# Substitutions in a nanobody modelled against a NadR/Ttd14 AAA domain-containing protein

The surface covered by the nanobody comprised the target's C-terminal helix and tail, its N-terminal segment, and neighbouring acidic loops. The target was a NadR/Ttd14 AAA domain-containing protein from Chloroflexota, and the sequence used may represent one domain of it.

Target sequence: MTNTPPTIAVVGPCASGKSTLIEKLKKRGYTAKHIAQEHSFVPDLWRKRAEPDVLIYLDVSFEESKQRQNISESPKSLYKNQIERLRHAREHADLFLNTTNLTPGEVFQQVQEYINQLKL

Starting nanobody: QVQLQESGGGLVQAGGSLRLSCAASGNIDDRNPMGWYRQAPGKEREFVAGIFRRWTNYADSVKGRFTISRDNAKNTVYLQMNSLKPEDTAVYYCAARGGPYSSLYWGQGTQVTVSS

Co-folded model of the target and the binder:
């Protein structure tokens, strides 16, 4: 008769805000994991590594990703490779958020709202 | 299109047990939170128990007495009700959320009556 704590996995391209979201979730008592799916040749690494109860995909545009990383020169092909590696996770995400024009607080608020509705 | 069909209700003595089942059909799977609500005569419908994959939660009034579980192969959710009290008398409704921020789908309900 025990609740198993939910595991939340966060994936997305570089600079999509994964680490910040995970830090905020952990401070509120959630089990949250960063899965480097965008760097993996294993299409479903997120599933094999974490088997999460909730998969969150944080998206960001190429241009915003460069700006957040303070990178002036980066081939778009590297970003496209990340997106390709994320395809399986994108298809299976429980929540998809485009973070291009959102603050970390706004991202967290939307994630919290989504998680709250899972408790019926 | 989601259809929920409850079964397992009935009359039981206080202290007894019942197991409710909810068979789900349509476009619904383990990505959809499912659970149970109940409505006693003259009262508002209230949350009883919910399940999302391995994550379960319960109303305080039933915690320790009721157990929710889910069989994904049968797309069926169960509510094991132990140590039943007359206060548990209600129509029990199966509920499911079809997608993020959507309203709940409801079954037709099954009557549970606990006699003292």
């Amino acid at each position: 008769m025990t609740n198993t704590p939910p595991t939340i996995a966060v994936v997305g391209p570089c600079a999509s805000g994964k680490s910040t979201l995970i830090e905020k979730l952990k401070k509120r008592g959630y089990t949250a994991k960063h899965i480097a799916q965008e760097h993996s040749f294993v299409p479903d690494l997120w599933r094999k590594r974490a088997e999460p109860d909730v998969l969150i995909y944080l998206d960001v545009s190429f241009e915003e990703s460069k700006q957040r990383q303070n990178i002036s020169e980066s081939p778009k092909s590297l970003y496209k490779n990340q997106i390709e590696r994320l395809r399986h996770a994108r298809e299976h995400a429980d929540l998809f958020l485009n973070t291009t024009n959102l603050t970390p607080g706004e991202v967290f608020q939307q994630v919290q709202e989504y998680i709250n509705q899972l408790k019926l | 299109q989601v259809q929920l069909q409850e079964s397992g209700g009935g009359l039981v003595q206080a202290g007894g047990s019942l197991r409710l089942s909810c068979a789900a059909s349509g476009n619904i799977d383990d990505r959809n939170p499912m659970g149970w609500y109940r409505q006693a005569p003259g009262k508002e419908r209230e949350f009883v128990a919910g399940i999302f994959r391995r994550w379960t939660n319960y109303a305080d009034s039933v915690k320790g007495r009721f157990t929710i579980s889910r069989d994904n192969a049968k797309n069926t959710v169960y509510l094991q009700m132990n140590s039943l009290k007359p206060e548990d008398t209600a129509v029990y409704y199966c509920a499911a959320r079809g997608g993020p921020y959507s309203s709940l789908y409801w079954g037709q309900g099954t009557q549970v009556t606990v006699s003292s």

All structures were computed, and every effect on binding was inferred from the modelled interface rather than measured. Each mutant was built on, and compared with, the best design so far (the incumbent). Substitutions refer to the nanobody, and numbering runs sequentially along each chain rather than by an antibody scheme.

## Tyr101→Arg

Tyr101, in CDR3, only grazed Glu113 and Gln117 on the target helix. Arginine here seemed inconsequential for predicted binding. Its backbone hydrogen-bonded to target Gln117, but the new charge formed no salt bridge with Glu113.

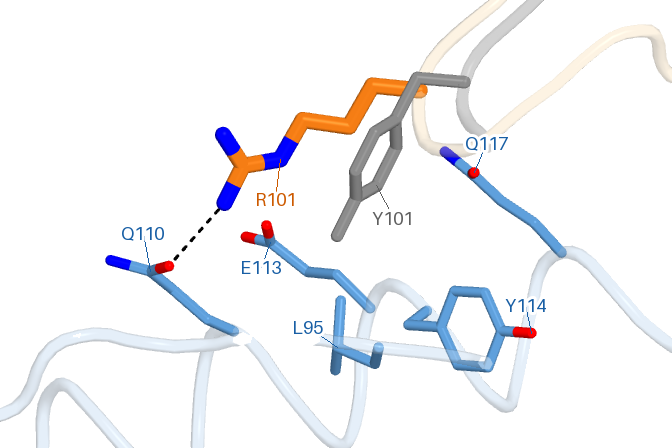
Tyr101→Arg near target Glu113 and Gln117, with the old side chain gray, the new one orange and target residues blue. These views use one predicted model apiece and draw its polar contacts as dashes; a bond that most other predictions lack is treated as absent in the text.

## Tyr101→Asn

The same lightly engaged tyrosine was exchanged for a small amide. This essentially left predicted binding as it was. Asn101 hydrogen-bonded to target Gln117 through both backbone and side chain, but exposed bonds may gain little over those with water.

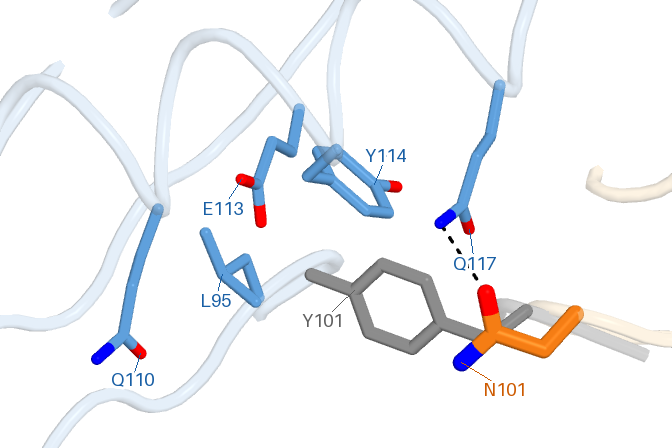
Tyr101→Asn near target Glu113 and Gln117.

## Arg54→Leu

Arg54, in CDR2, formed a salt bridge with target Asp53 and a hydrogen bond to the backbone of Glu51. The leucine mutant was expected to bind about as avidly as the incumbent. Leu54 made neither interaction and merely brushed Asp53. The salt bridge appeared dispensable, although new Tyr101 contacts with target Leu95 and Gln110 may have compensated.

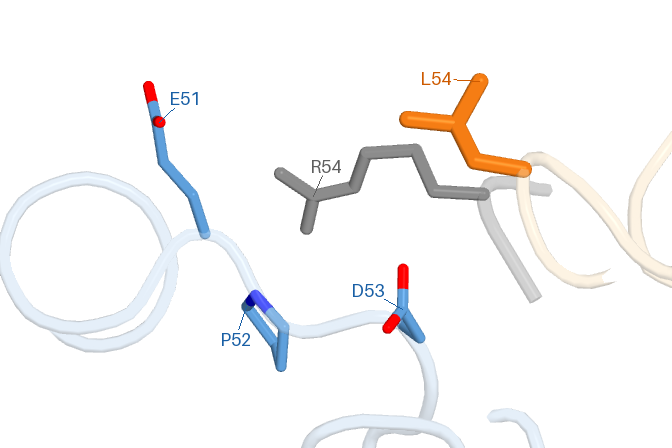
Arg54→Leu beside target Glu51, Pro52 and Asp53.

## Trp55→Ser + Pro100→Val

Trp55, in CDR2, lay against target Pro6, Ile115, Leu118 and Lys119, while Pro100, in CDR3, scarcely reached Tyr114 and Gln117. The pair proved highly favorable to predicted binding, and this mutant became the incumbent.

Ser55 kept the contact with target Pro6 and hydrogen-bonded to the Thr4 backbone, and Val100 packed against Tyr114. Nanobody Tyr58 also settled against target Met1 and Thr2. Removing the indole may have let CDR2 meet the N-terminal segment while valine improved helix packing, but their contributions were not separated.

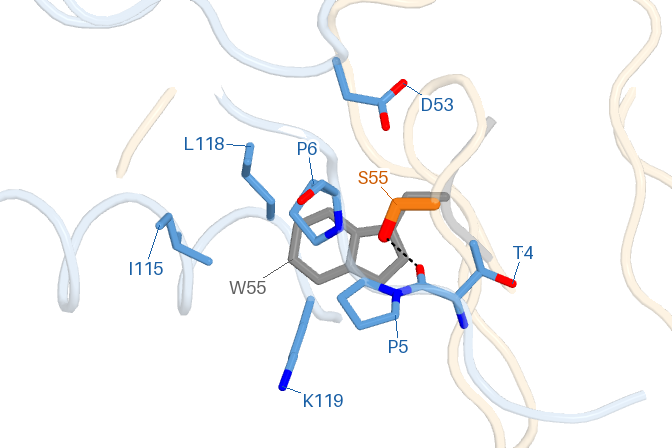
Trp55→Ser among target Thr4, Pro6, Ile115, Leu118 and Lys119.

## Tyr101→His

Tyr101 now rested against target Gln117. Substituting histidine left predicted binding essentially unchanged. The smaller ring only skimmed target Glu113 and Gln117, suggesting that the tyrosine's packing counted for little.

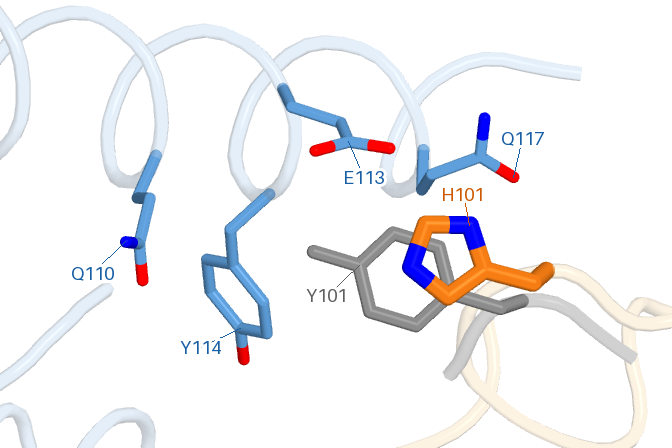
Tyr101→His near target Glu113 and Gln117.

## Gly50→Ser

Gly50, in CDR2, had no consistent contact with the target. The serine mutant was predicted to bind more avidly and became the incumbent. Ser50 hydrogen-bonded to the backbone of target Lys119 and packed against Lys119 and Leu120, although framework residues Tyr37 and Phe47 no longer packed on Leu120. A small hydroxyl side chain probably secured the target's tail without crowding it.

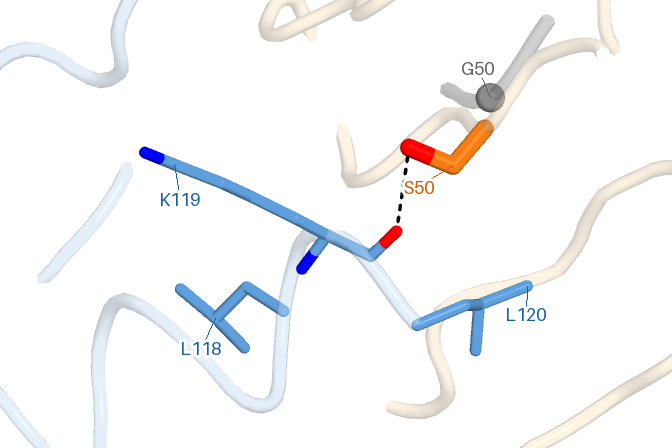
Gly50→Ser beside target Leu118, Lys119 and Leu120.

## Ser55→Trp + Arg97→Lys

Ser55 contacted target Pro6 and the Thr4 backbone, while Arg97, in CDR3, packed against Gln117 and bonded to its backbone. Together, the substitutions appeared unfavorable to modelled binding.

Trp55 spread across target Pro5, Pro6, Ile115, Leu118 and Lys119, and Lys97 added a bond to the Gln117 side chain and contact with Leu120. However, the main-chain hydrogen bond between nanobody Thr56 and target Thr4 disappeared. The rigid indole may have gained its contacts by disturbing that pairing.

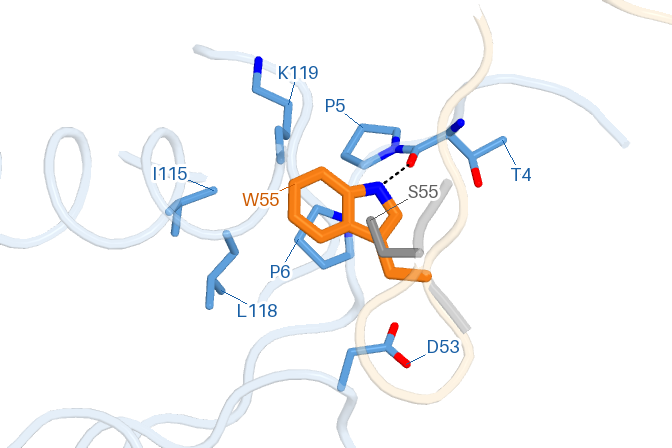
Ser55→Trp among target Thr4, Pro5, Pro6, Ile115, Leu118 and Lys119.

## Phe52→Met

Phe52, in CDR2, lay against target Val54 and Leu118. Methionine reduced predicted binding. It reached the same two residues, and nanobody Thr56 even gained bonds to target Thr4, so the contacts did not explain the loss. A flat, rigid ring may fill this hydrophobic site better than a flexible chain.

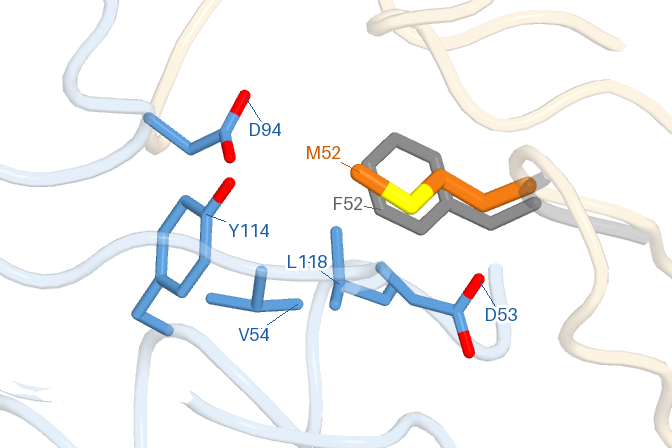
Phe52→Met beside target Val54 and Leu118.

## Tyr101→Phe

In the incumbent, Tyr101 packed against target Glu113 and Gln117. The phenylalanine mutant was expected to bind much as the incumbent did. Phe101 kept both contacts and added target Tyr114, suggesting that neither the hydroxyl nor the extra packing mattered much.

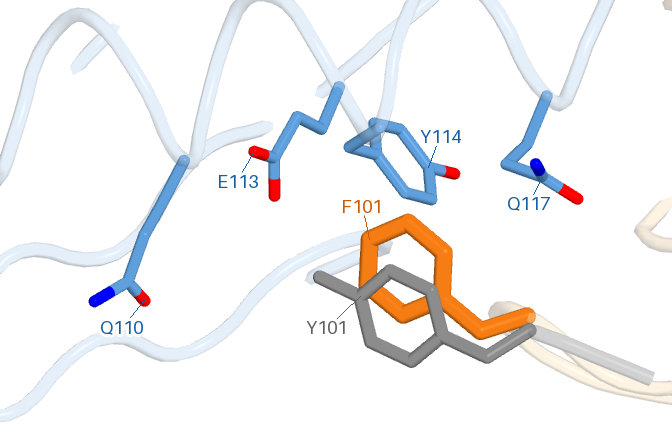
Tyr101→Phe against target Glu113, Tyr114 and Gln117.

## Arg53→Lys + Tyr58→Gly

In CDR2, Arg53 formed a salt bridge with target Asp94, packed on Asp53 and bonded to its backbone. Tyr58 covered target Met1 and Thr2, and its backbone bonded to Asn3. The combination was unfavorable to predicted binding.

Lys53 retained the contacts with target Asp53 but lost the bridge to Asp94, perhaps because lysine is shorter and offers fewer hydrogen-bond donors. Gly58 kept only the bond to Asn3. Either loss could have contributed.

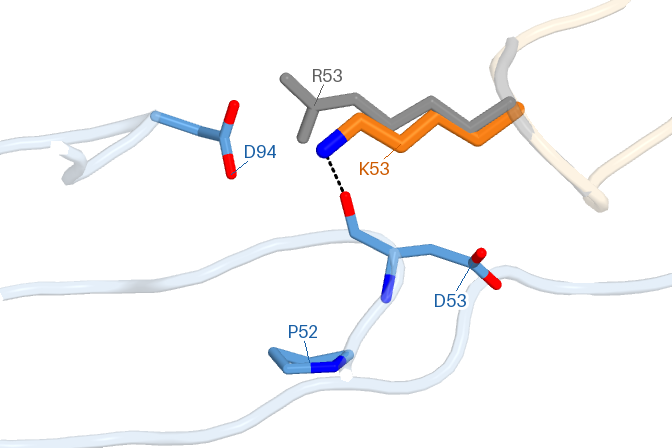
Arg53→Lys near target Asp53 and Asp94.

## Ser50→Lys + Tyr58→Arg

Ser50 held the backbone of target Lys119 and touched Leu120, while Tyr58 lay over Met1 and Thr2. Introducing two long, basic side chains sharply reduced predicted binding.

Lys50 bonded to the backbone of target Leu118 instead, and Arg58 traded packing for a bond to the Met1 backbone. Nanobody Asn57 and Arg97 stopped packing against target Lys119 and Gln117, respectively. Lys50 may have displaced the tail, but its effect was not isolated.

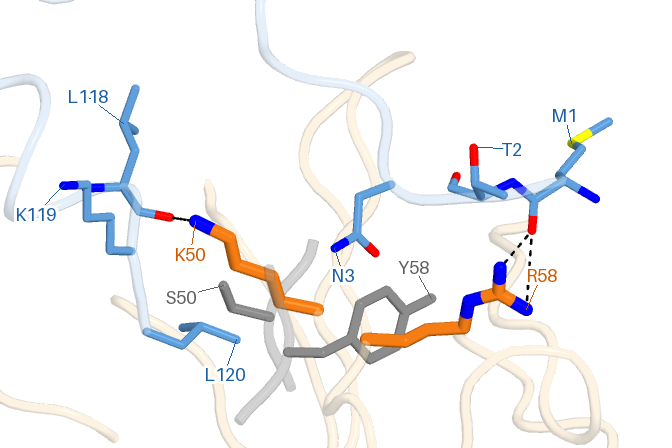
Ser50→Lys and Tyr58→Arg with target Leu118, Lys119, Leu120, Met1, Thr2 and Asn3.

## Ser55→Met + Arg97→Lys

Ser55 again started from its contacts with target Thr4 and Pro6, and Arg97 from those with Gln117. This mutant was predicted to bind more avidly than the incumbent and replaced it.

Met55 packed against target Pro6, Leu118 and Lys119, while nanobody Thr56 gained bonds to Thr4. Lys97 bonded to both the backbone and side chain of target Gln117 and reached Leu120. Because the earlier Trp55 mutant also carried Lys97, the comparison favored methionine over tryptophan, plausibly because a flexible chain filled the space without disturbing Thr56. The separate effect of Lys97 remained unknown.

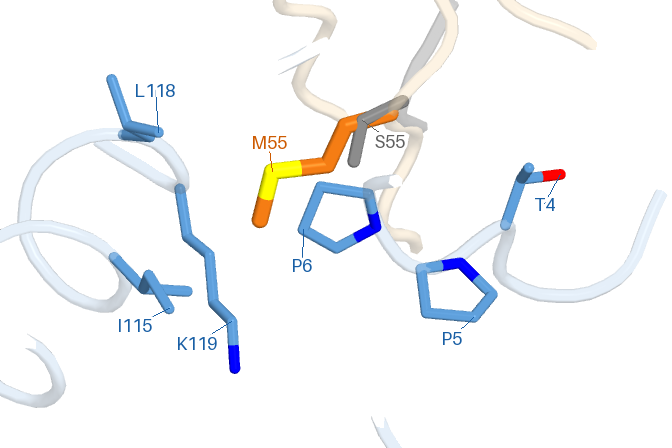
Ser55→Met among target Thr4, Pro6, Leu118 and Lys119.

## Arg53→Gly

Arg53 still linked target Asp53 and Asp94. Removing its side chain was unfavorable to modelled binding. Gly53 made only marginal contact with Asp53 and none with Asp94. This single substitution supported a role for arginine at the acidic patch, though added backbone flexibility may also have mattered.

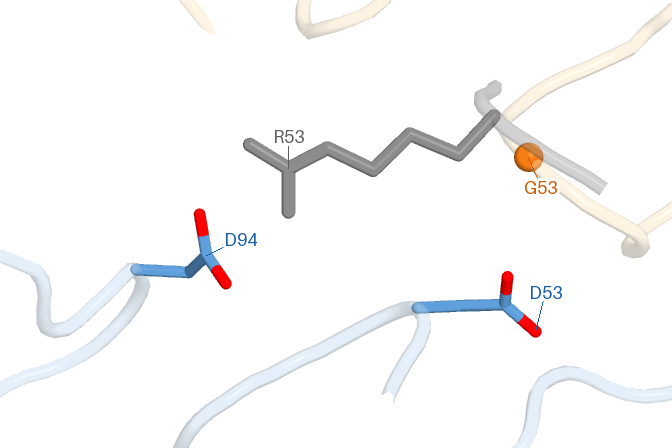
Arg53→Gly near target Asp53 and Asp94.

## Gly35→Met + Val100→His

Gly35, in CDR1, lay just within reach of target Leu120, and Val100 packed against Tyr114, Gln117 and Leu118. The two substitutions greatly reduced predicted binding. No reliable bound arrangement emerged, so new contacts could not be assigned. Methionine may have crowded the tail, or histidine may have suited the largely hydrophobic helix face poorly.

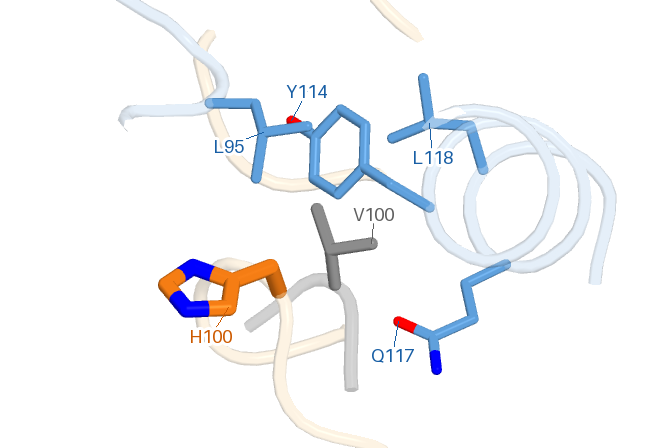
Val100→His near target Tyr114, Gln117 and Leu118.

## Arg54→Lys

Arg54 bonded to the backbone of target Glu51 and engaged Asp53 through packing, a hydrogen bond and a salt bridge. The lysine mutant was expected to bind about as well as the incumbent. Lys54 reproduced all these interactions, consistent with the tolerance already seen with leucine.

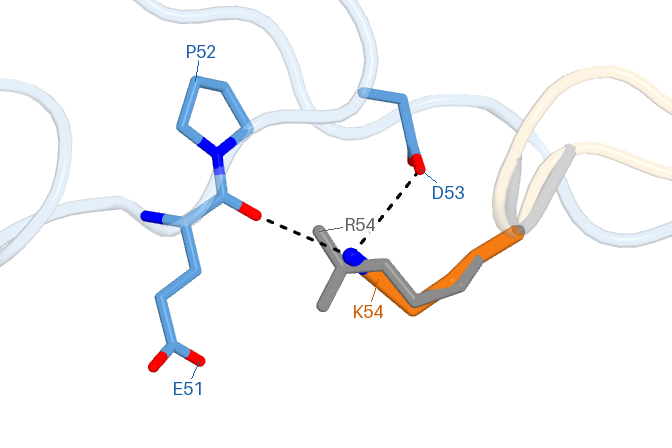
Arg54→Lys beside target Glu51 and Asp53.

## Pro33→Ile + Lys97→Arg

Pro33, in CDR1, rested on target Leu118, while Lys97 bonded to Gln117 and touched Leu120. The pair appeared highly unfavorable to predicted binding.

Ile33 extended across target Leu118, Lys119 and Leu120, but Arg97 lost the bonds to Gln117, and nanobody Ser50 and Met55 both released Lys119. Since arginine had bonded to Gln117 in earlier incumbents, a tail shifted by isoleucine was a plausible but untested explanation.

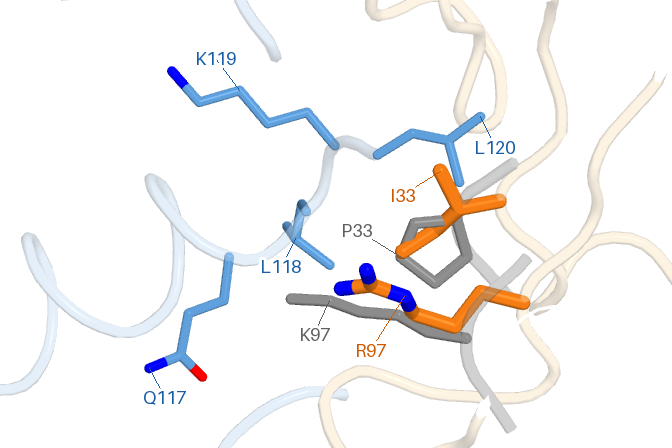
Pro33→Ile and Lys97→Arg beside target Gln117, Leu118, Lys119 and Leu120.

## Ser50→Trp + Arg54→Asn

Ser50 anchored the backbone of target Lys119, and Arg54 engaged Glu51 and Asp53. This mutant was predicted to bind far less avidly than the incumbent.

Trp50 covered target Leu118, Lys119 and Leu120 without the serine's hydrogen bond, and nanobody Met55 and Asn57 lost packing on Leu118 and Lys119, respectively. Asn54 kept only its backbone bond to target Asp53. Given the tolerance at position 54, bulk at position 50 was the likelier cause, although it was not tested alone.

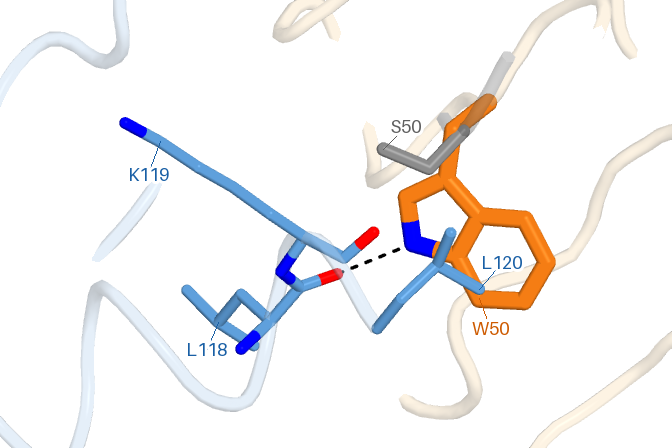
Ser50→Trp against target Leu118, Lys119 and Leu120.

## Tyr58→His

Tyr58 packed over target Met1 and Thr2, with its backbone bonded to Asn3. Histidine seemed inconsequential for predicted binding. His58 gave up the packing but kept the backbone bond and added a side-chain bond to target Asn3, which may have offset the loss.

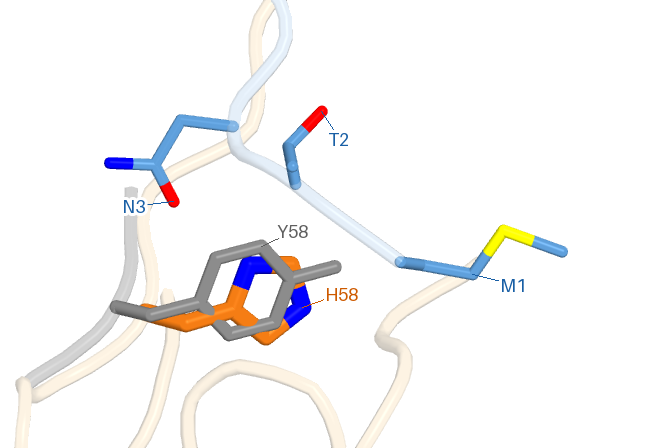
Tyr58→His beside target Met1, Thr2 and Asn3.

## The resulting nanobody

The best design carried Gly50→Ser + Trp55→Met + Arg97→Lys + Pro100→Val. Its interface was modelled with confidence, and it was predicted to bind far better than the starting nanobody.

Final sequence: QVQLQESGGGLVQAGGSLRLSCAASGNIDDRNPMGWYRQAPGKEREFVASIFRRMTNYADSVKGRFTISRDNAKNTVYLQMNSLKPEDTAVYYCAAKGGVYSSLYWGQGTQVTVSS

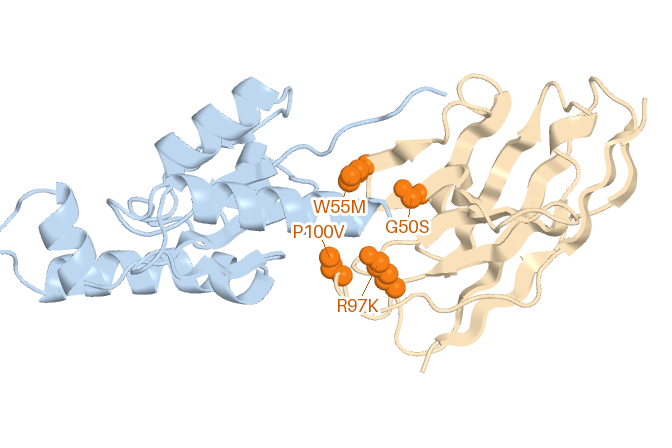
The whole final complex, with the target pale blue, the nanobody pale orange and side chains that differ from the start as orange spheres.

## What the predictions favored at this surface

The predictions favored a close, uncrowded fit around the target's helix end and tail, from Tyr114 to Leu120. On the nanobody, this meant a small hydrogen-bonding serine at position 50 for the target Lys119 backbone, an aromatic ring at 52 against Leu118, and flexible methionine rather than tryptophan at 55, between Pro6 and the tail. Val100 against the helix and Lys97 bonded to Gln117 belonged to improved designs, though neither was tested alone.

On the flanks, the models favored nanobody Arg53 bridging to target Asp94, and CDR2 backbone bonds to Asn3 and Thr4. Nanobody positions 54 and 101 accepted varied side chains, and 58 accepted histidine.

The changes to avoid were loss of Arg53 or the Phe52 ring and, on the evidence of paired substitutions only, larger side chains at 33, 35, 50 or 100. Additional contacts alone did not ensure better predicted binding, particularly when hydrogen bonds to the target's backbone were lost.